Target, a bacterial carbonic anhydrase: MEQQEFVTVINCMDGRVQEPVIQWMKDRYNAKYVDSVTEAGPNKVLLSNNQNKIDSILERVRVSTDKHGSTVLAIAGHYDCAGHAVDGELKKARIRESIELISTWGLDVEIIGLYVNDQWQVEVVDGRARPLQAKAQ

Starting minibinder: SPPPQTAAEDEAEHMSNLRAILSRMHEEMEREARRSGRAGEVPTAAEYAEEEEKLSDAEFREYFFRRLRELRQQ

A model of the two together, with the target as the first chain:
């Protein structure tokens, strides 16, 4: 895979989650840098009725896609203290919902969901790949 | 400070938020149609809301994903 300069993640501010996600994205996309847009609960914020917070996230994502040329946008969620398997499946469902919402933003990016489990490992939650139009049409 | 929400209260709030998100998207579509002289070419936000309120939360969740996919294709 060719090295990419920048990729983008909407991630939790929790530092225990940031490092595994950053490393996973560097490895997966052969990326030099990962732009991180952080929230205290990114999926809950994206799926909230608070348009001001959602607009703030999109504005920061657009810096990465428009100025840094990122063509990959990940949305991450993680295991909470509760640690139940049911809670984990609910968190993955919220990530899937976030993917669908992000897909309406009109960004020319591959969108992928990431779940950090109770072993601090990154699991892919069915990404929404968009064909990259790298070749001239 | 208020007590933590139960799982059922959290889910109800979540579903209320999804309904509000889609309602806002339909309002934006209606405004855009009106600005571009195409009023009447798409259902109004009120017409969407009338049908959507008939759906249970489980039905609405499936509808929400389907509707977002349709909107993305436009």
């Amino acid at each position: 895979m060719e090295q990419q300069e920048f990729v983008t993640v909407i991630n939790c501010m929790d530092g225990r989650v940031q490092e595994p996600v950053i490393q996973w994205m560097k490895d997966r996309y052969n990326a030099k840098y990962v732009d991180s847009v952080t929230e205290a609960g990114p999926n809950k914020v994206l799926l909230s009725n608070n348009q001001n917070k959602i607009d703030s996230i999109l504005e920061r994502v657009r810096v990465s896609t428009d100025k840094h040329g990122s063509t990959v946008l990940a949305i991450a969620g993680h295991y909470d203290c509760a640690g139940h398997a049911v809670d984990g499946e609910l968190k993955k469902a919220r990530i899937r919902e976030s993917i669908e919402l992000i897909s309406t933003w009109g960004l020319d990016v591959e969108i992928i969901g990431l779940y950090v489990n109770d072993q601090w490992q990154v699991e892919v939650v069915d990404g929404r790949a968009r064909p990259l139009q790298a070749k001239a049409q | 400070s208020p007590p933590p929400q139960t799982a059922a209260e959290d889910e109800a709030e979540h579903m209320s938020n999804l309904r509000a998100i889609l309602s806002r998207m339909h309002e934006e579509m209606e405004r855009e149609a009106r600005r571009s002289g195409r009023a009447g070419e798409v259902p109004t936000a009120a017409e969407y809301a009338e049908e959507e309120e008939k759906l249970s939360d489980a039905e609405f969740r499936e509808y929400f994903f389907r509707r977002l996919r349709e909107l993305r294709q436009q």

All structures and outcomes described here are computed predictions, and none has been tested experimentally.

## Candidate 1

R72A, in binder helix 3, is predicted to be neutral. Alanine gives up a salt bridge to target Glu100 and a hydrogen bond to Ser103, but also removes a positive charge near target Arg128, so the effects may cancel. The starting sequence remains the working design.

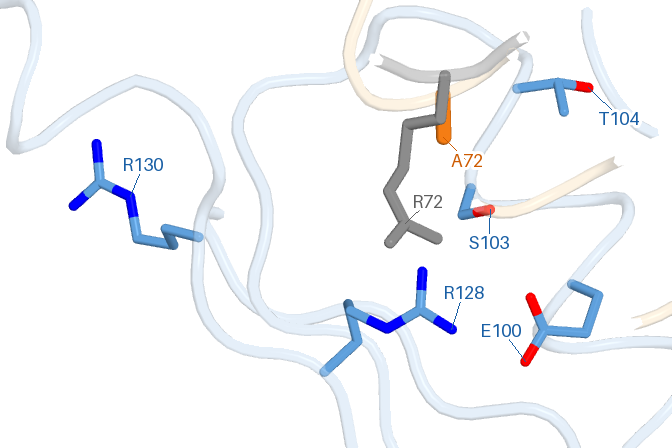
R72A near Glu100, Ser103 and Arg128, with the old side chain gray, the new one orange and target residues blue. These views use one predicted model apiece and draw its polar contacts as dashes; the discussion ignores those that don't recur across predictions.

## Candidate 2

H14W, in helix 1, gives a large predicted loss and is dropped. Histidine lies against target Leu47 and Arg94 and hydrogen-bonds to Arg94 and Glu97. With tryptophan the binder cannot be placed reliably, perhaps because the larger ring does not fit this partly polar site.

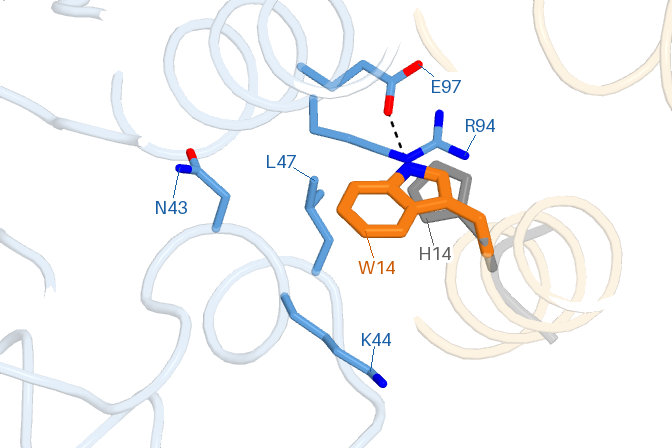
H14W beside target Leu47, Arg94 and Glu97.

## Candidate 3

Together, R24N (helix 1) and L68K (helix 3) are predicted to be deleterious. Asn24 preserves a hydrogen bond to target Asn49, whereas Lys68 loses leucine's packing against target Glu100 and Thr104 and only grazes Leu101. Either substitution could be responsible, and neither is kept.

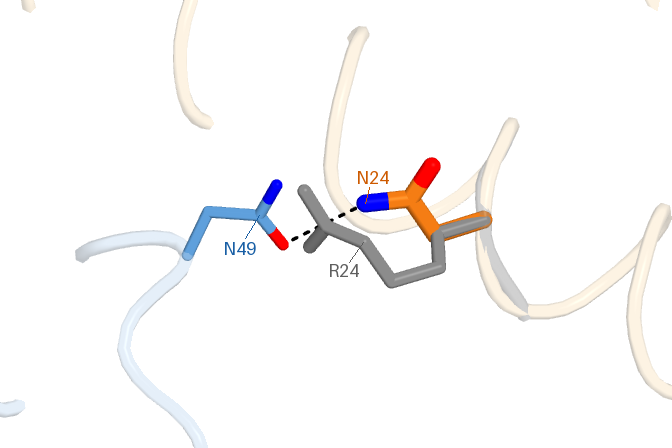
R24N near target Asn49, with the old binder overlaid on the new pose.

## Candidate 4

A large predicted loss follows N17Y (helix 1) with R69Y (helix 3). Beforehand, Asn17 rests against target Ser48 and Arg69 just reaches target Glu100. The variant's placement is too uncertain for contacts to explain the result, and the pair is discarded.

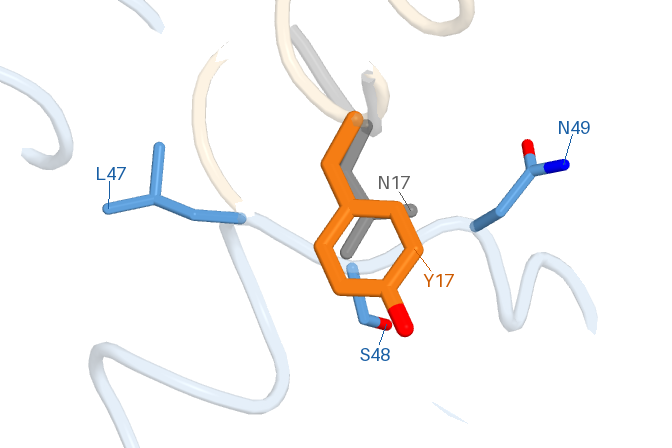
N17Y beside target Leu47, Ser48 and Asn49.

## Candidate 5

R24L brings a predicted loss. Leucine cannot make arginine's hydrogen bond to Asn49, in a target loop, and binder Ile21 shifts from target Leu47 toward Ser48 and Asn49. This loop appears to prefer a polar partner, and Arg24 stays.

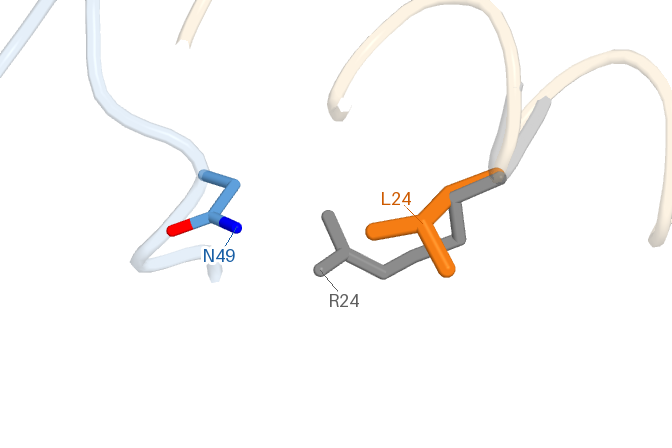
R24L near target Asn49, with the old binder overlaid on the new pose.

## Candidate 6

L18A, in helix 1, is predicted to be deleterious and is not adopted. Leucine's marginal contact with target Leu47 disappears, although binder Phe64 now meets target Leu47 and Glu97, and binder Glu13 pairs with target Lys44. The contacts do not readily explain the loss.

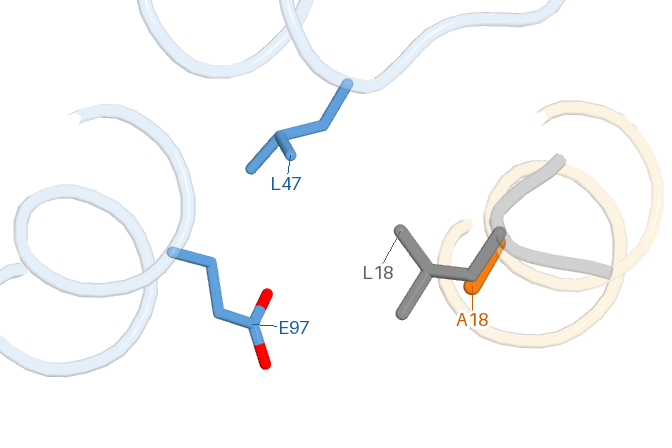
L18A near target Leu47 and Glu97.

## Candidate 7

Combining A20K (helix 1) with L68K produces a large predicted loss, so both are dropped. Ala20 originally sits against target Asn49, and Leu68 against target Glu100 and Thr104. Long, charged side chains may fit these sites poorly, but no dependable bound arrangement emerges to show how.

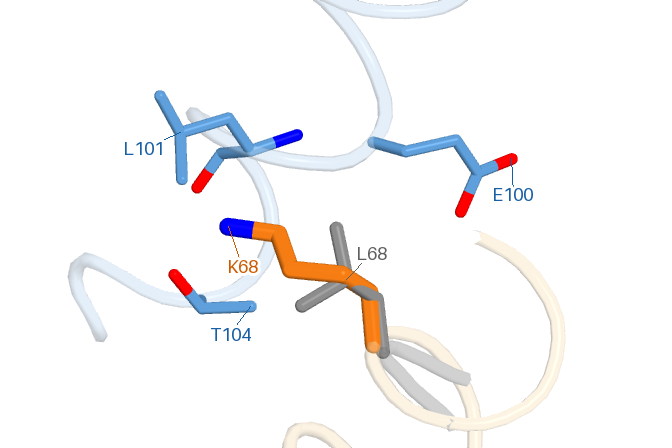
L68K near target Glu100, Leu101 and Thr104, with the variant overlaid on the earlier pose.

## Candidate 8

F65L, in helix 3, gives a large predicted gain and enters the working design. Leucine keeps phenylalanine's contacts with target Glu97 and Glu100. Binder Leu18, Phe64 and Leu68 gain packing against target Leu47, Glu97 and Leu101, respectively, while binder His14 loses its hydrogen bond to target Arg94. The smaller side chain may let both helices settle more closely.

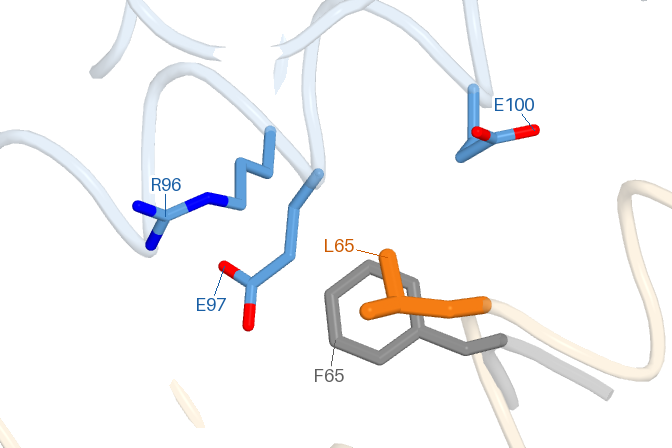
F65L beside target Arg96, Glu97 and Glu100.

## Candidate 9

S56D, in a binder loop, is predicted to be neutral and is set aside. Neither serine nor aspartate contacts the target consistently. A salt bridge appears between binder Arg72 and target Glu100, without evident benefit.

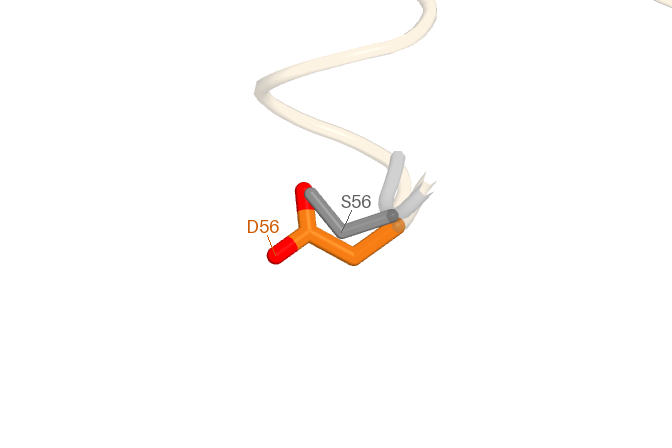
S56D, with no target residue close enough to draw.

## Candidate 10

R72P leaves the prediction essentially unchanged, and the working design stands. Proline loses arginine's contact with target Ser103. Because proline usually disrupts helices, its tolerance suggests that little depends on this position near the binder's end.

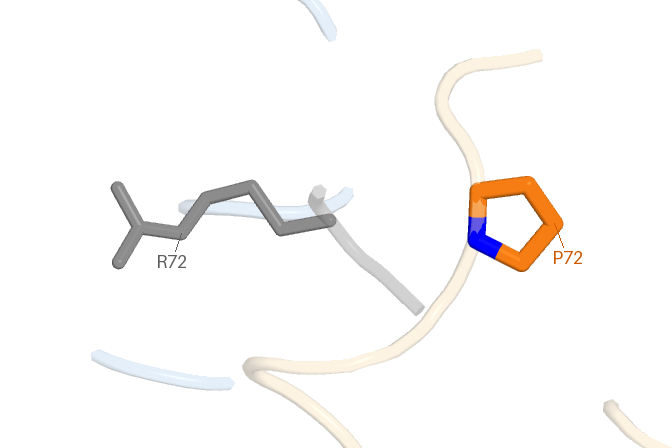
R72P, with the old binder overlaid on the new pose and no target residue within drawing range.

## Candidate 11

N17Q with L68Y is predicted to be strongly deleterious and is not kept. Gln17 retains contact with target Ser48 and adds a hydrogen bond to the Asn49 backbone, while Tyr68 still meets target Glu100, Leu101 and Thr104. However, binder Leu18 and Met25 lose their packing against target Leu47 and Thr104, respectively. Added bulk at either position may displace these neighbours.

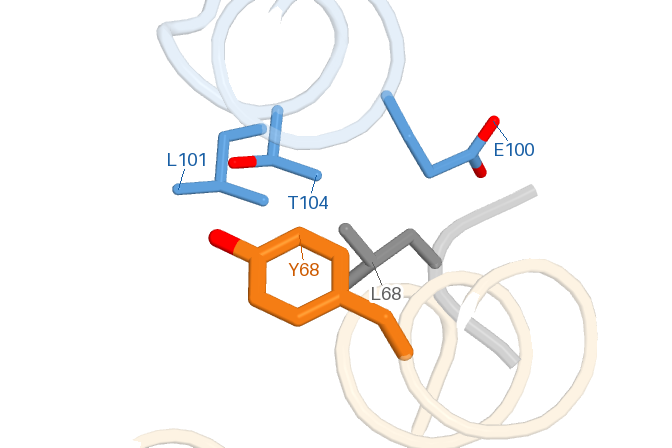
L68Y beside target Glu100, Leu101 and Thr104.

## Candidate 12

N17W and L18H together incur a large predicted loss and are discarded. In the working design, Asn17 contacts target Ser48, and Leu18 contacts target Leu47 and Glu97. The variant has no reliable placement, so crowding by tryptophan and the polarity of histidine remain only possible causes.

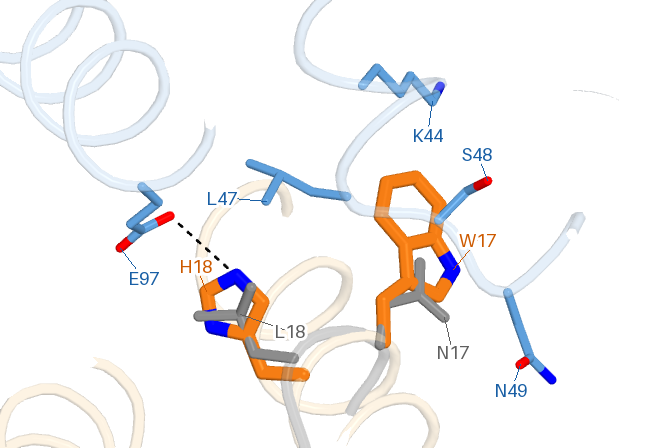
N17W and L18H near target Leu47, Ser48 and Glu97.

## Candidate 13

E11Q (helix 1) with R72A is predicted to be beneficial, and both join the working design. Gln11 replaces a salt bridge to target Arg94 with a hydrogen bond. Ala72 keeps arginine's contact with target Ser103 and adds Thr104. R72A alone is neutral in the starting design, which hints at a role for Gln11 without isolating it.

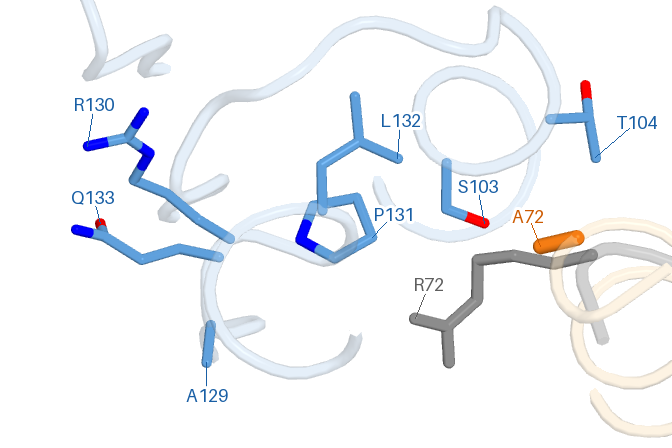
R72A beside target Ser103 and Thr104.

## Candidate 14

A predicted loss accompanies R69H with A72Q, and neither is retained. His69 loses arginine's packing and salt bridge with target Glu100, while Gln72 contacts target Ser103 but no longer Thor104. The salt bridge may be worth more than relief from repulsion by target Arg128, although the two substitutions are not separated.

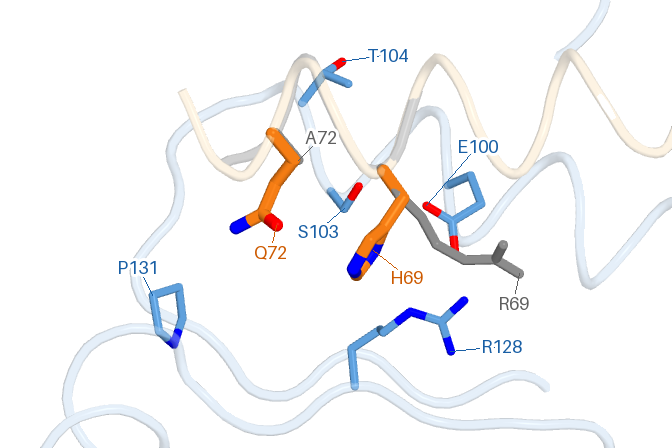
R69H and A72Q near target Glu100, Ser103, Thr104 and Arg128.

## Candidate 15

I21L (helix 1) with S56D yields a predicted gain, and both are carried forward. Leu21 keeps contact with target Leu47 and exchanges polar Asn49 for hydrophobic Leu101. Binder Met25 also reaches Leu101, and binder Arg24 adds a hydrogen bond to the target's Ser48 backbone. Asp56 makes no lasting target contact and is neutral alone in candidate 9, so packing around Leu21 is the likelier cause.

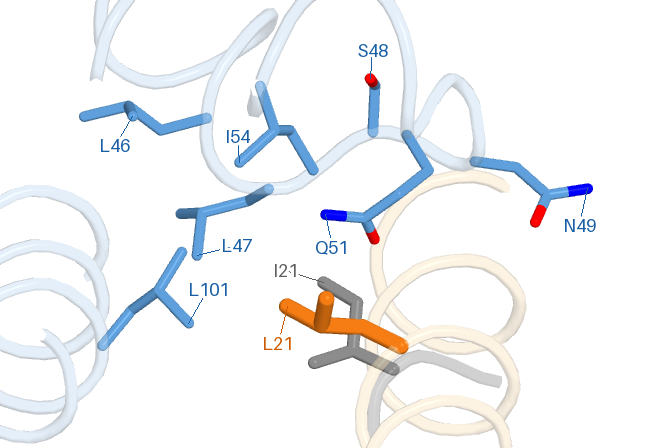
I21L among target Leu47, Asn49 and Leu101.

## Candidate 16

Q11E with R24N is predicted to be deleterious, leaving the working design unchanged. Glu11 restores the salt bridge to target Arg94, but Asn24 only brushes target Asn49, forfeiting arginine's hydrogen bonds to Asn49, Gln51 and the Ser48 backbone. Asparagine may be too short for this network, though either substitution could contribute.

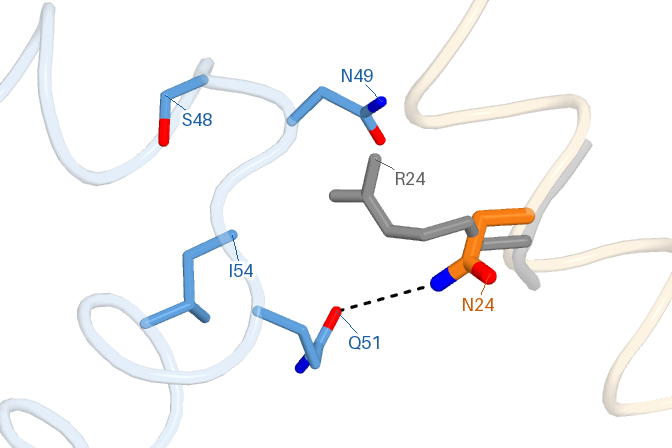
R24N near target Ser48, Asn49 and Gln51.

## Candidate 17

L18W results in a large predicted loss, so leucine stays. Tryptophan keeps contact with target Leu47 and adds Glu97, but binder Arg61 loses its packing against Glu97 and its hydrogen bond to the target's Ala93 backbone. The large ring may crowd helix 3.

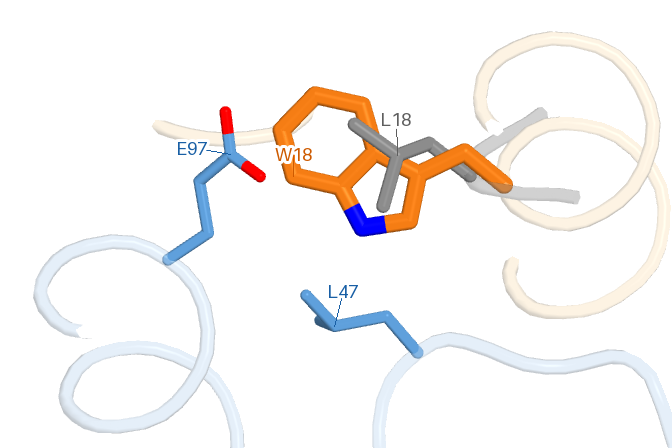
L18W beside target Leu47 and Glu97.

## Candidate 18

Q5E, in a binder loop, with L68T is predicted to be strongly deleterious, and both are dropped. Position 5 has no persistent target contact in either form. Thr68 keeps target Glu100 but loses Leu101 and Thor104, and binder Met25 also loses Thor104. Reduced hydrophobic coverage is a plausible cause, although Q5E is not tested separately.

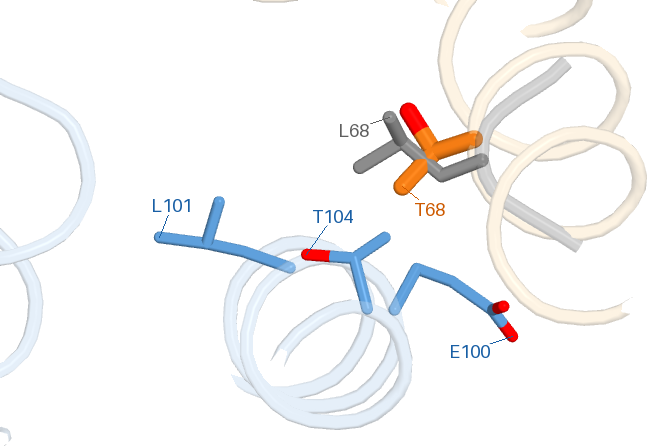
L68T near target Glu100, Leu101 and Thr104.

## Final design

The best design overall, candidate 15, carries E11Q, I21L, S56D, F65L and R72A. It shows a large predicted gain over the start and has a confidently modelled interface.

Final sequence: SPPPQTAAEDQAEHMSNLRALLSRMHEEMEREARRSGRAGEVPTAAEYAEEEEKLDDAEFREYFLRRLRELAQQ

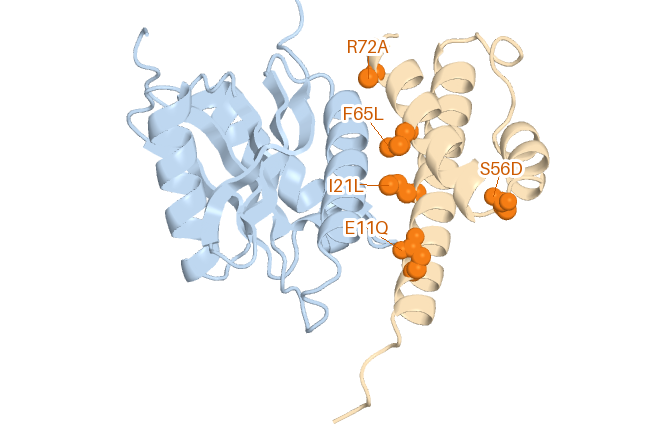
The final complex, with the target pale blue, the binder pale orange and side chains that differ from the start as orange spheres.

The predictions favor a centre of medium-sized hydrophobic side chains. Binder Leu18, Leu21, Met25 and Leu68 cover target Leu47, Leu101 and Thor104, and leucine is preferred to phenylalanine at binder position 65, against target Glu97 and Glu100.

Around this centre, the favored design places polar partners. Binder Asp10 and Gln11 engage target Arg94, with Asp10 also reaching target Lys44. Binder His14 and Arg61 engage target Glu97, binder Arg69 pairs with target Glu100, and the binder's long Arg24 spans target Ser48, Asn49 and Gln51. Binder positions 56 and 72 appear tolerant.

The predictions disfavor tryptophan at binder positions 14 and 18, alanine at 18 and leucine at 24. Every candidate replacing binder Asn17 or Leu68 also fares worse, though always with a second substitution present.